# Side-chain changes in a minibinder against a HIRAN domain-containing protein

The target is a HIRAN domain-containing protein from Bacillales.

Target sequence: MYSNGDRISEDNHFNDHIQHQVPVRIYLEKNHRDIGYVERVTHSFIKVNSTYYNRGLYTFVSRPGY

Starting binder: MARELLAALKRLRADAEAGRATPDQVFAAIERLKGLLRAAGSPQAQQDLRFLEKHEEMFRKDLRDGSDEDKAESILGTIEFMIKATERLIAEQ

This is the structural model for those sequences.
């Protein structure tokens, strides 16, 4: 279970968000860039809203109940 | 100019989804967008220019060090950022 605002960065955490349909909010240097459901987790990227976000550049925050 | 770039980026995205995009095409688009962002000079354009430079840096790293999957995903992610930045630029005009 994830709390609102938890930063997620691990494969199993992203996979949990896929499985449970919990949205994530996406930031680049504290700037809000997107919010949506995780579609795919790869080695270097997280796909959300048809967009691949580089895991080393963007920050992902759990938003349960959104 | 920005609308023409947006159309070209959407075509490049389609090519990338089909596995037909090259890194050189992505670099050419990056340079075109840098030019437009510099010319606009607005606070949003300055921020997008800085972020575009970070995307370019990560793209070069992915091309150097990444698997074939990493490279394909980096091409798509870089194009999608550029589409969004170009749309923001158009909305300012």
């Amino acid at each position: 279970m994830y709390s609102n605002g938890d930063r997620i960065s691990e494969d199993n955490h992203f996979n949990d968000h896929i499985q449970h349909q919990v949205p994530v909010r996406i930031y680049l240097e504290k700037n809000h860039r997107d919010i949506g459901y995780v579609e795919r987790v790869t080695h270097s990227f997280i796909k959300v809203n048809s967009t691949y976000y580089n895991r080393g550049l963007y920050t992902f925050v759990s938003r349960p109940g959104y | 100019m920005a609308r023409e770039l947006l159309a070209a980026l959407k075509r490049l995205r389609a090519d990338a989804e089909a596995g037909r995009a090259t890194p050189d095409q992505v670099f050419a688009a990056i340079e075109r967008l840098k030019g437009l962002l510099r010319a606009a000079g607005s606070p949003q354009a300055q921020q997008d220019l800085r972020f575009l430079e970070k995307h370019e840096e990560m793209f070069r790293k992915d091309l150097r060090d990444g698997s074939d999957e990493d490279k394909a995903e980096s091409i798509l992610g870089t194009i999608e950022f550029m589409i969004k930045a170009t749309e923001r630029l158009i909305a300012e005009q």

Every structure and every effect on binding described here comes from computation, not from measurement.

## F27L+T78V

With F27L+T78V, predicted binding is improved, and this variant becomes the incumbent. Binder positions 27, in helix 2, and 78, in helix 4, have no lasting contact with the target before or after. The contacts therefore do not explain the gain, though an effect on the binder's internal packing is possible.

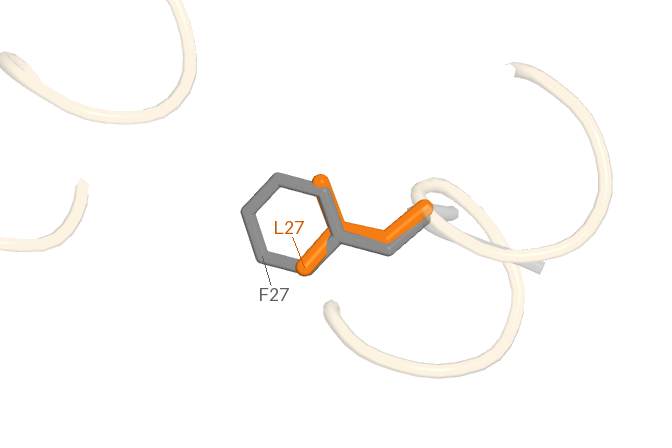
F27L, with no target residue near enough to draw; close-ups show the old side chain in gray, the new in orange and target residues in blue. In every panel, a dashed line is a polar contact in that particular model; some don't hold up in repeat predictions, and the text doesn't count them.

## E80Q

E80Q comes out far behind in the prediction and is dropped. The binder's E80, in helix 4, rests against target T51. Glutamine keeps the shape while removing the charge, yet the variant cannot be placed reliably on the target. The charge may matter, but no salt bridge accounts for it.

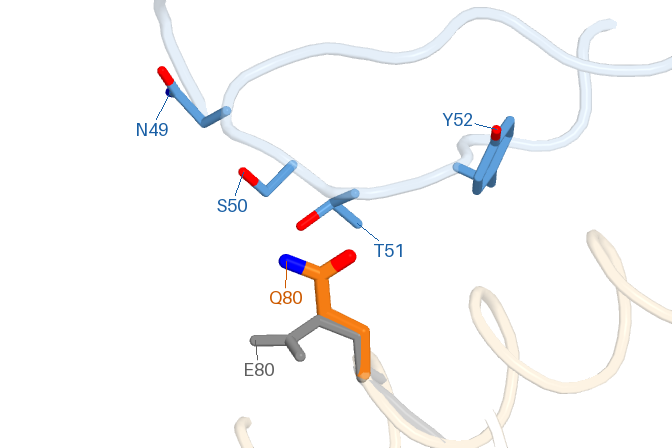
E80Q, overlaid on the earlier design's pose, with target N49, S50, T51 and Y52.

## F51Q+E73N

F51Q+E73N makes the modelled interaction much weaker and is rejected. In the incumbent, F51 of helix 3 lies against target L28, E29 and R33, while E73 of helix 4 hydrogen-bonds to target T42 and packs against T42, F45 and Y52. The variant has no dependable binding geometry, and either change could be responsible.

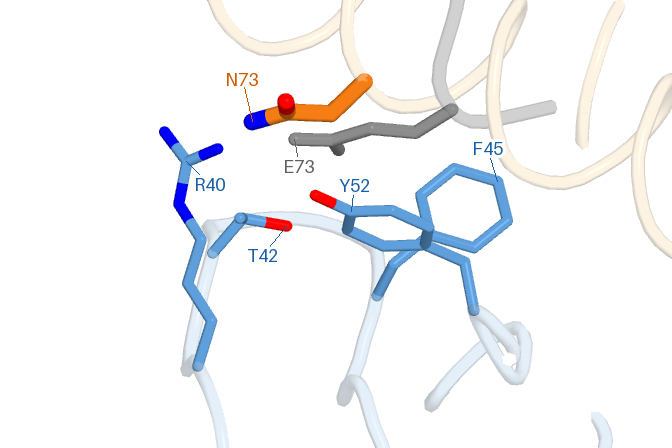
E73N with target R40, T42, F45 and Y52.

## F51Q

F51Q alone is predicted to be very harmful, so the incumbent stays. Again the binder's placement is uncertain. At this stage the design may rely on the broad ring covering target L28 and the nonpolar stems of E29 and R33, a job less suited to a flexible amide.

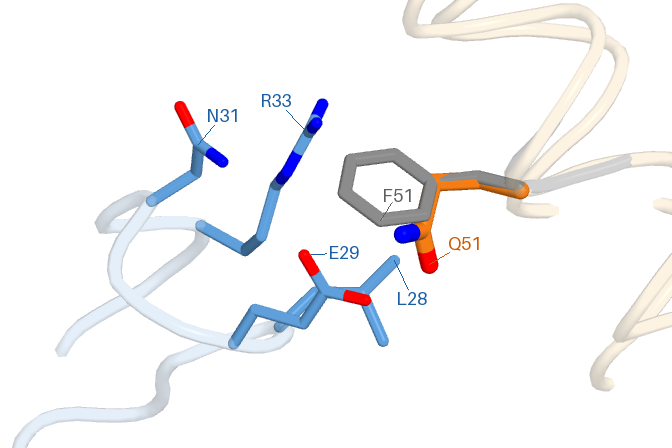
F51Q, superposed on the earlier design's pose, with target L28, E29, N31 and R33.

## E73L+I79T

The modelled interaction gets stronger with E73L+I79T, which becomes the new incumbent. Leucine gives up the hydrogen bond to target T42 but still packs against T42, F45 and Y52. This largely aromatic patch plausibly suits a side chain that has no charge to bury.

Binder position 79, also in helix 4, makes no stable target contact either way, though it may contribute indirectly. Elsewhere, the binder's F51 reaches target N31, and its M58 settles against target G56 and L57.

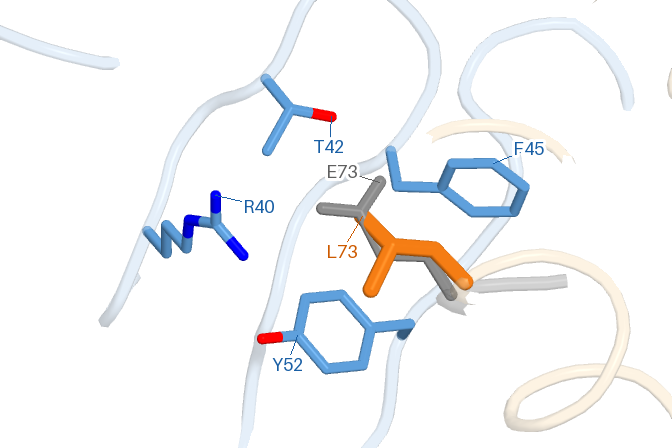
E73L with target R40, T42, F45 and Y52.

## L73N

L73N greatly reduces predicted binding and is not kept. Asparagine still meets target F45 and Y52 but loses T42, and the binder's M58 leaves target G56. In this background, a polar amide seems a poor substitute for leucine's hydrocarbon surface.

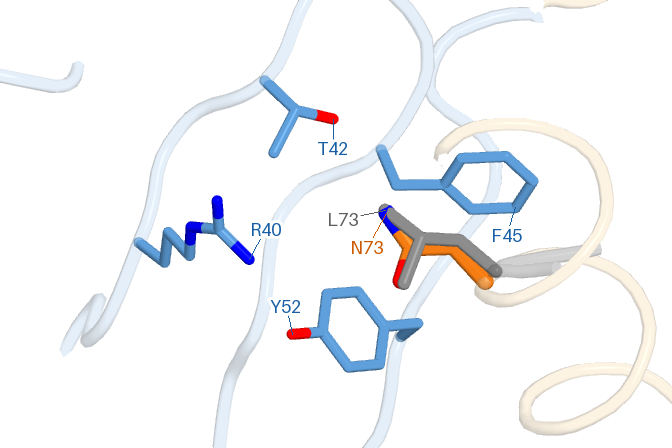
L73N with target R40, T42, F45 and Y52.

## D62F

D62F comes out ahead in the prediction and is carried forward. Aspartate at this helix 3 position hydrogen-bonds to target N54, whereas phenylalanine packs against target S44 and F45. The added nonpolar contact, on the same aromatic residue that the binder's L73 touches, probably outweighs the lost bond. The gain comes even though binder M58 slips off target G56.

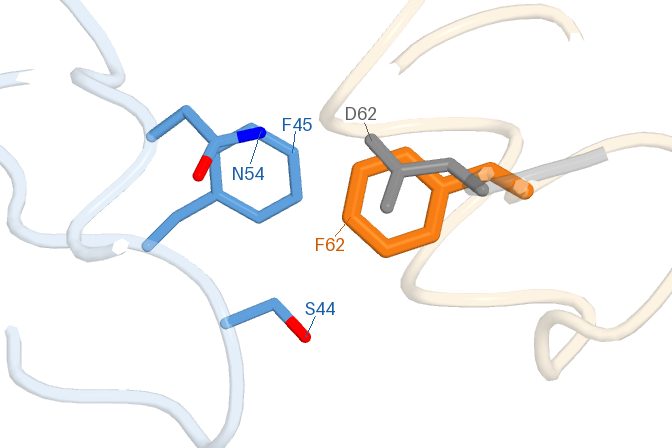
D62F with target S44, F45 and N54.

## D70S+E80I

For D70S+E80I, the modelled interaction is much weaker, and the incumbent stands. The binder's D70, in helix 4, hydrogen-bonds to S44 in a target loop; the shorter serine loses that bond and only grazes target F45. I80 keeps the contact with target T51, while binder L73 loses target T42. Two negative charges disappear together, so their roles cannot be separated.

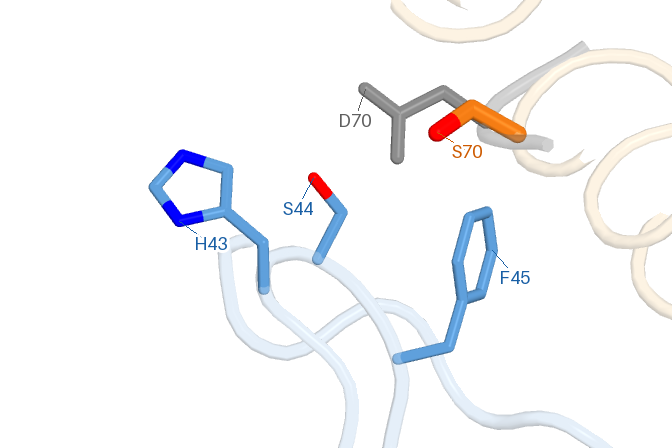
D70S with target H43, S44 and F45.

## F51N

F51N is predicted to be roughly harmless, but offers no reason to replace the incumbent. The ring's contacts with target L28, E29, N31 and R33 shrink to L28 alone, and the binder's F81 now packs against L28 too. That may compensate. Despite the earlier F51Q result, the ring appears dispensable in the present background.

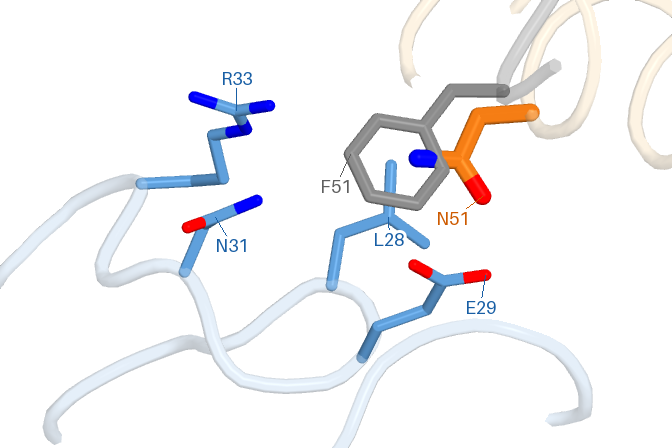
F51N with target L28, E29, N31 and R33.

## D70N+F81I

Predicted binding is reduced by D70N+F81I, and the pair is discarded. N70 preserves the hydrogen bond to target S44. In helix 4, F81 only skims target L28 and Y58, and I81 is similarly peripheral to target T51, Y53 and Y58. Binder Q47 even gains a hydrogen bond to target R33, so the contacts give no clear reason for the decline.

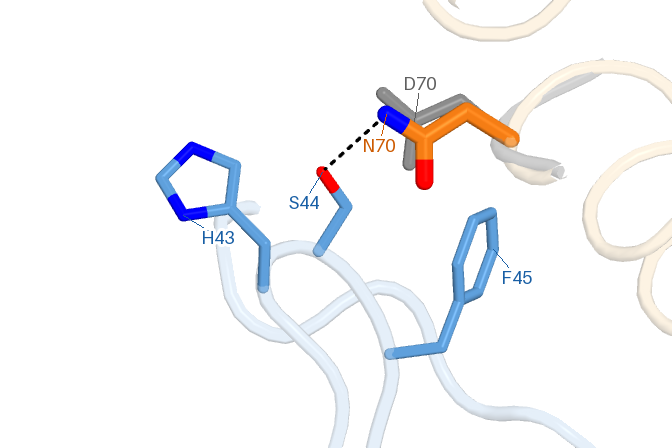
D70N with target H43, S44 and F45.

## L73F+E80R

L73F+E80R falls behind in the prediction and is set aside. F73 retains target F45 and Y52 but trades T42 for R40. R80 stays against target T51, adding a salt bridge to D34 and a hydrogen bond to Y53.

The binder's F81 gains target L28, but its F51 loses target R33 and its D70 loses the bond to target S44. The larger side chains may shift the binder enough to cost more than the new polar contacts provide.

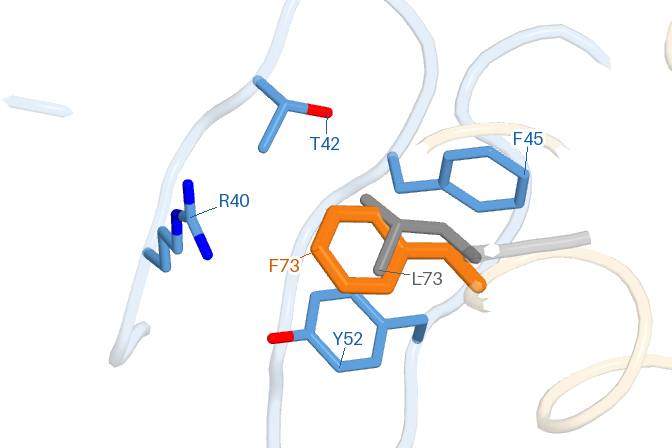
L73F with target R40, T42, F45 and Y52.

## H55F+D70E

The modelled interaction weakens with H55F+D70E, so neither change is kept. The binder's H55, in helix 3, packs against target loop residues L57 and Y58 and hydrogen-bonds to Y58. Phenylalanine keeps the packing and adds target L28, but cannot form that bond. E70 still bonds to target S44 and also leans against it.

Binder F81 picks up target L28, while F51 loses target R33 and L73 loses target T42. The missing histidine bond is one plausible cause among several.

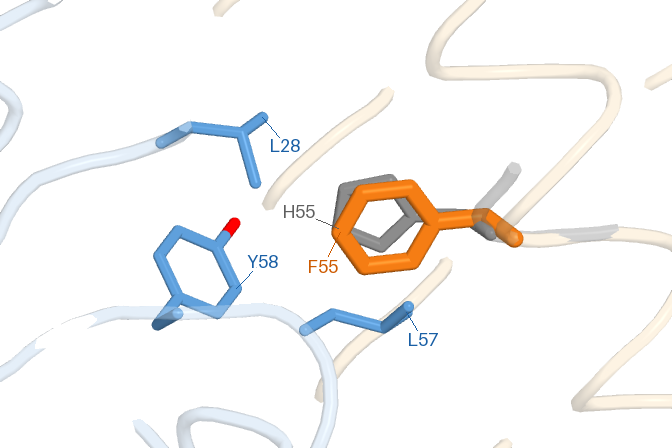
H55F with target L28, L57 and Y58.

## D48Y+R50Y

D48Y+R50Y leaves predicted binding about the same, and the incumbent remains. In helix 3, D48 forms a salt bridge with target R33, and R50 with target E29. Each tyrosine hydrogen-bonds to and packs against the same partner, apparently an even trade overall. Binder F51 loses target R33, and binder R88 no longer sits near that like charge.

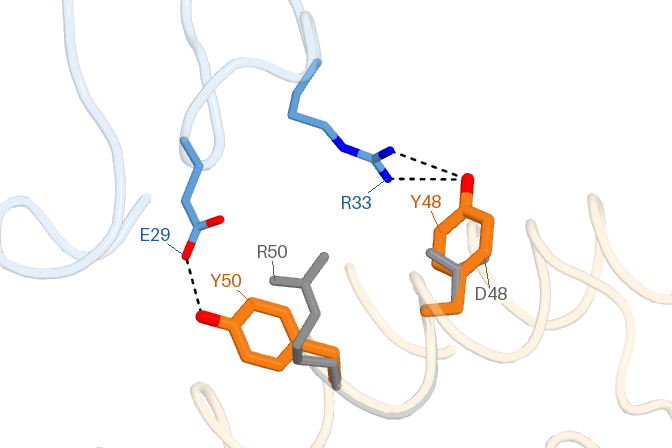
D48Y and R50Y with target E29 and R33.

## F62D+L73E

F62D+L73E, which restores both starting residues, is predicted to be strongly harmful and is rejected. D62 gives up packing on target S44 and F45 and only brushes F45 and N54. E73 packs against target T42, F45 and Y52, hydrogen-bonds to T42 and forms a salt bridge with R40, while binder D70 loses its bond to target S44. Even with that salt bridge, the acidic pair appears to suit the F45 patch much less than the hydrophobic pair.

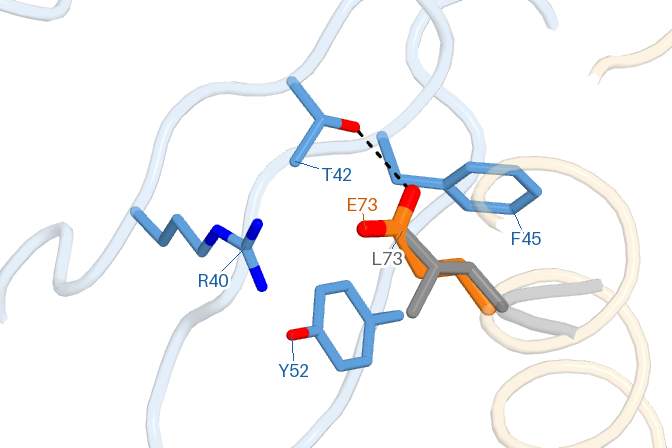
L73E with target R40, T42, F45 and Y52.

## F51Y+D70Y

With F51Y+D70Y, predicted binding declines, and the incumbent is retained. Y51 packs against target L28 and E29 and hydrogen-bonds to E29, N31 and the L28 backbone, but loses R33. Y70 exchanges the bond to target S44 for packing on T42 and H43 and a bond to the H43 backbone. Binder L73 loses target T42. The new hydrogen bonds may simply replace bonds to water while the bulkier residues disturb the fit.

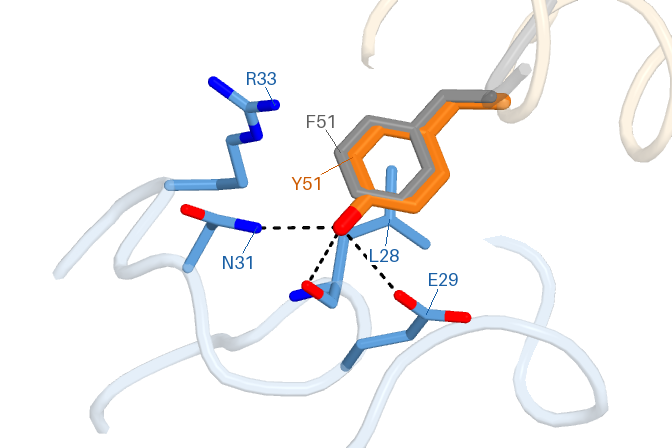
F51Y with target L28, E29, N31 and R33.

## R50L

Predicted binding is essentially unchanged by R50L, which is not adopted. The salt bridge to target E29 disappears, and leucine finds no regular partner. That bridge seems to add little, perhaps because the binder's K54 also pairs with E29 in the incumbent.

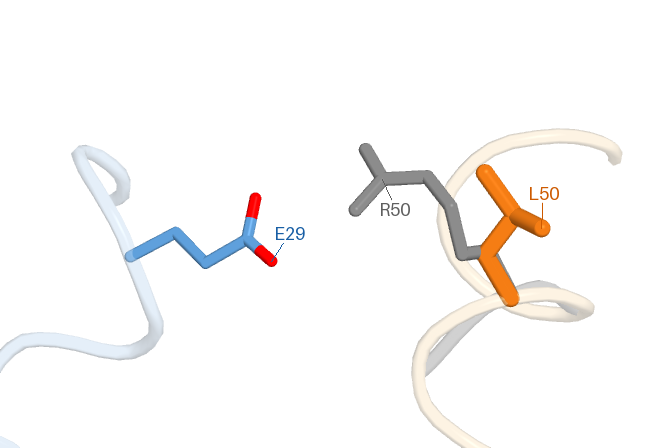
R50L with target E29.

## S74P+F81Q

S74P+F81Q makes the modelled interaction far weaker and is dropped. P74 touches target F45 as serine does, and Q81 stays marginal, near target R33, T51, Y53 and Y58. However, proline lacks a backbone NH and could distort helix 4.

Consistent with a shift, the binder's E69 swaps its salt bridge to target R40 for hydrogen bonds to T42 and the S44 backbone. Binder D70 loses its bond to target S44, and D48 its bridge to target R33, although K54 gains packing on target E29. Proline's share of the loss is not isolated.

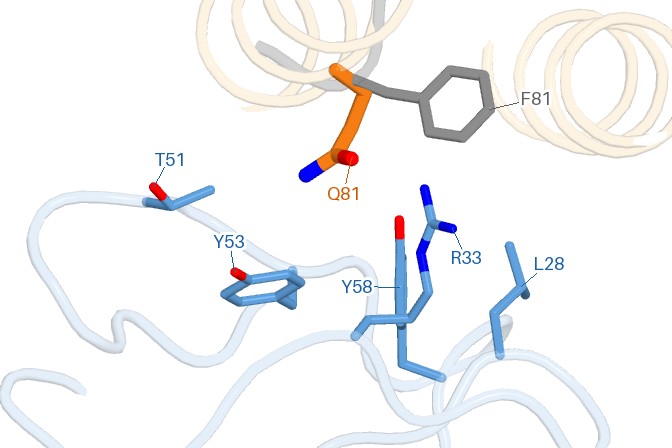
F81Q with target L28, R33, T51, Y53 and Y58.

## F51V+F62N

F51V+F62N ends up far behind in the prediction, leaving the incumbent in place. V51 keeps only target L28, and N62 trades packing on target S44 and F45 for faint contact with F45 and N54. Binder R50 also loses its bridge to target E29. Since F51N and R50L tolerate similar losses, removing the F62 ring is the likelier cause.

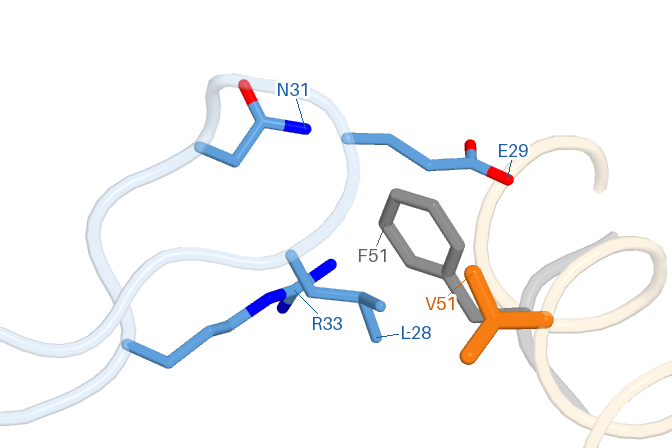
F51V with target L28, E29, N31 and R33.

## F51Q+L73N

F51Q+L73N comes out about level in the prediction and does not displace the incumbent. Q51 packs against target L28 and E29 and hydrogen-bonds to E29, N31 and R33. N73 keeps target F45 and Y52 but loses T42, while the binder's H55 and F81 both gain target L28.

Each change alone is predicted to be very harmful in an earlier background lacking F62. That ring may now steady the binder enough for glutamine to find polar partners and for asparagine to be tolerated, though the comparison does not establish this.

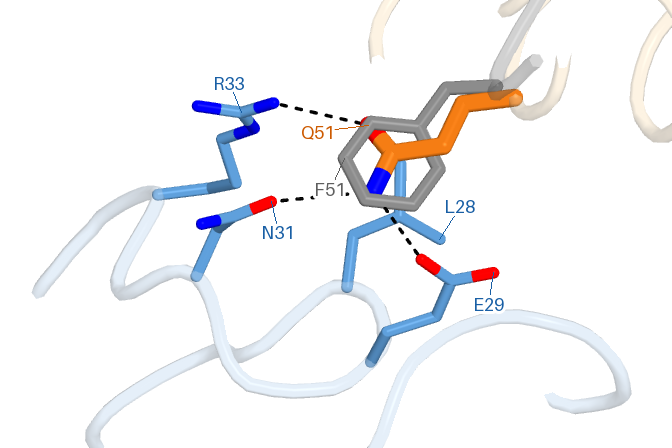
F51Q with target L28, E29, N31 and R33.

## The final design

The best design carries F27L+D62F+E73L+T78V+I79T. Its predicted binding is greatly improved over the start, and its interface is modelled with confidence.

Final binder: MARELLAALKRLRADAEAGRATPDQVLAAIERLKGLLRAAGSPQAQQDLRFLEKHEEMFRKFLRDGSDEDKALSILGVTEFMIKATERLIAEQ

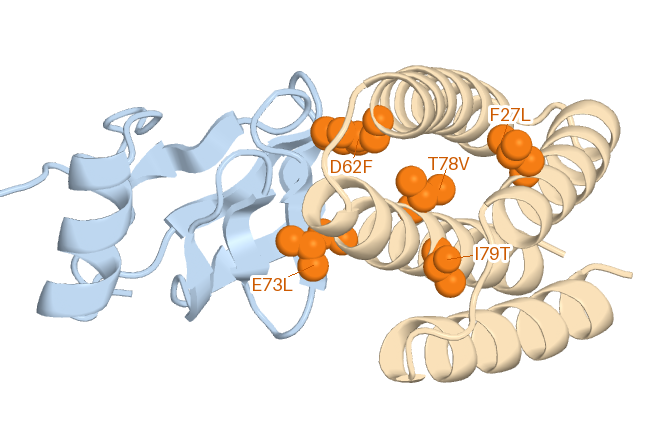
The whole final complex, with the target in pale blue, the binder in pale orange and side chains that differ from the start as orange spheres.

## What this target wants

The predictions favor nonpolar cover around target F45 and Y52. Binder F62 has the clearest support, since it improves predicted binding as a lone change. Leucine is the preferred residue at 73, although asparagine is tolerated alongside Q51 and F62. Binder S74 and L76 complete this patch.

Around it, the predictions favor keeping binder H55 for its bond to target Y58, D70 for target S44, and E80 beside target T51. Only E80 is tested alone; the other two are changed only in pairs. Binder K54 and M58 against target L57, Q47 at target N31 and E69 at target R40 also belong to the interface, but are never varied.

The region around target L28, E29 and R33 is more permissive. Binder positions 48 and 50 accept a pair of tyrosines in place of charges, and 50 accepts leucine. Phenylalanine at 51 works throughout, while amides match it only in later backgrounds.

The predictions argue against returning acids to 62 and 73, removing the ring at 62 and, less directly, placing proline in helix 4. Extra hydrogen bonds or salt bridges do not by themselves bring a predicted gain, and a change judged in one background needs judging again in the next.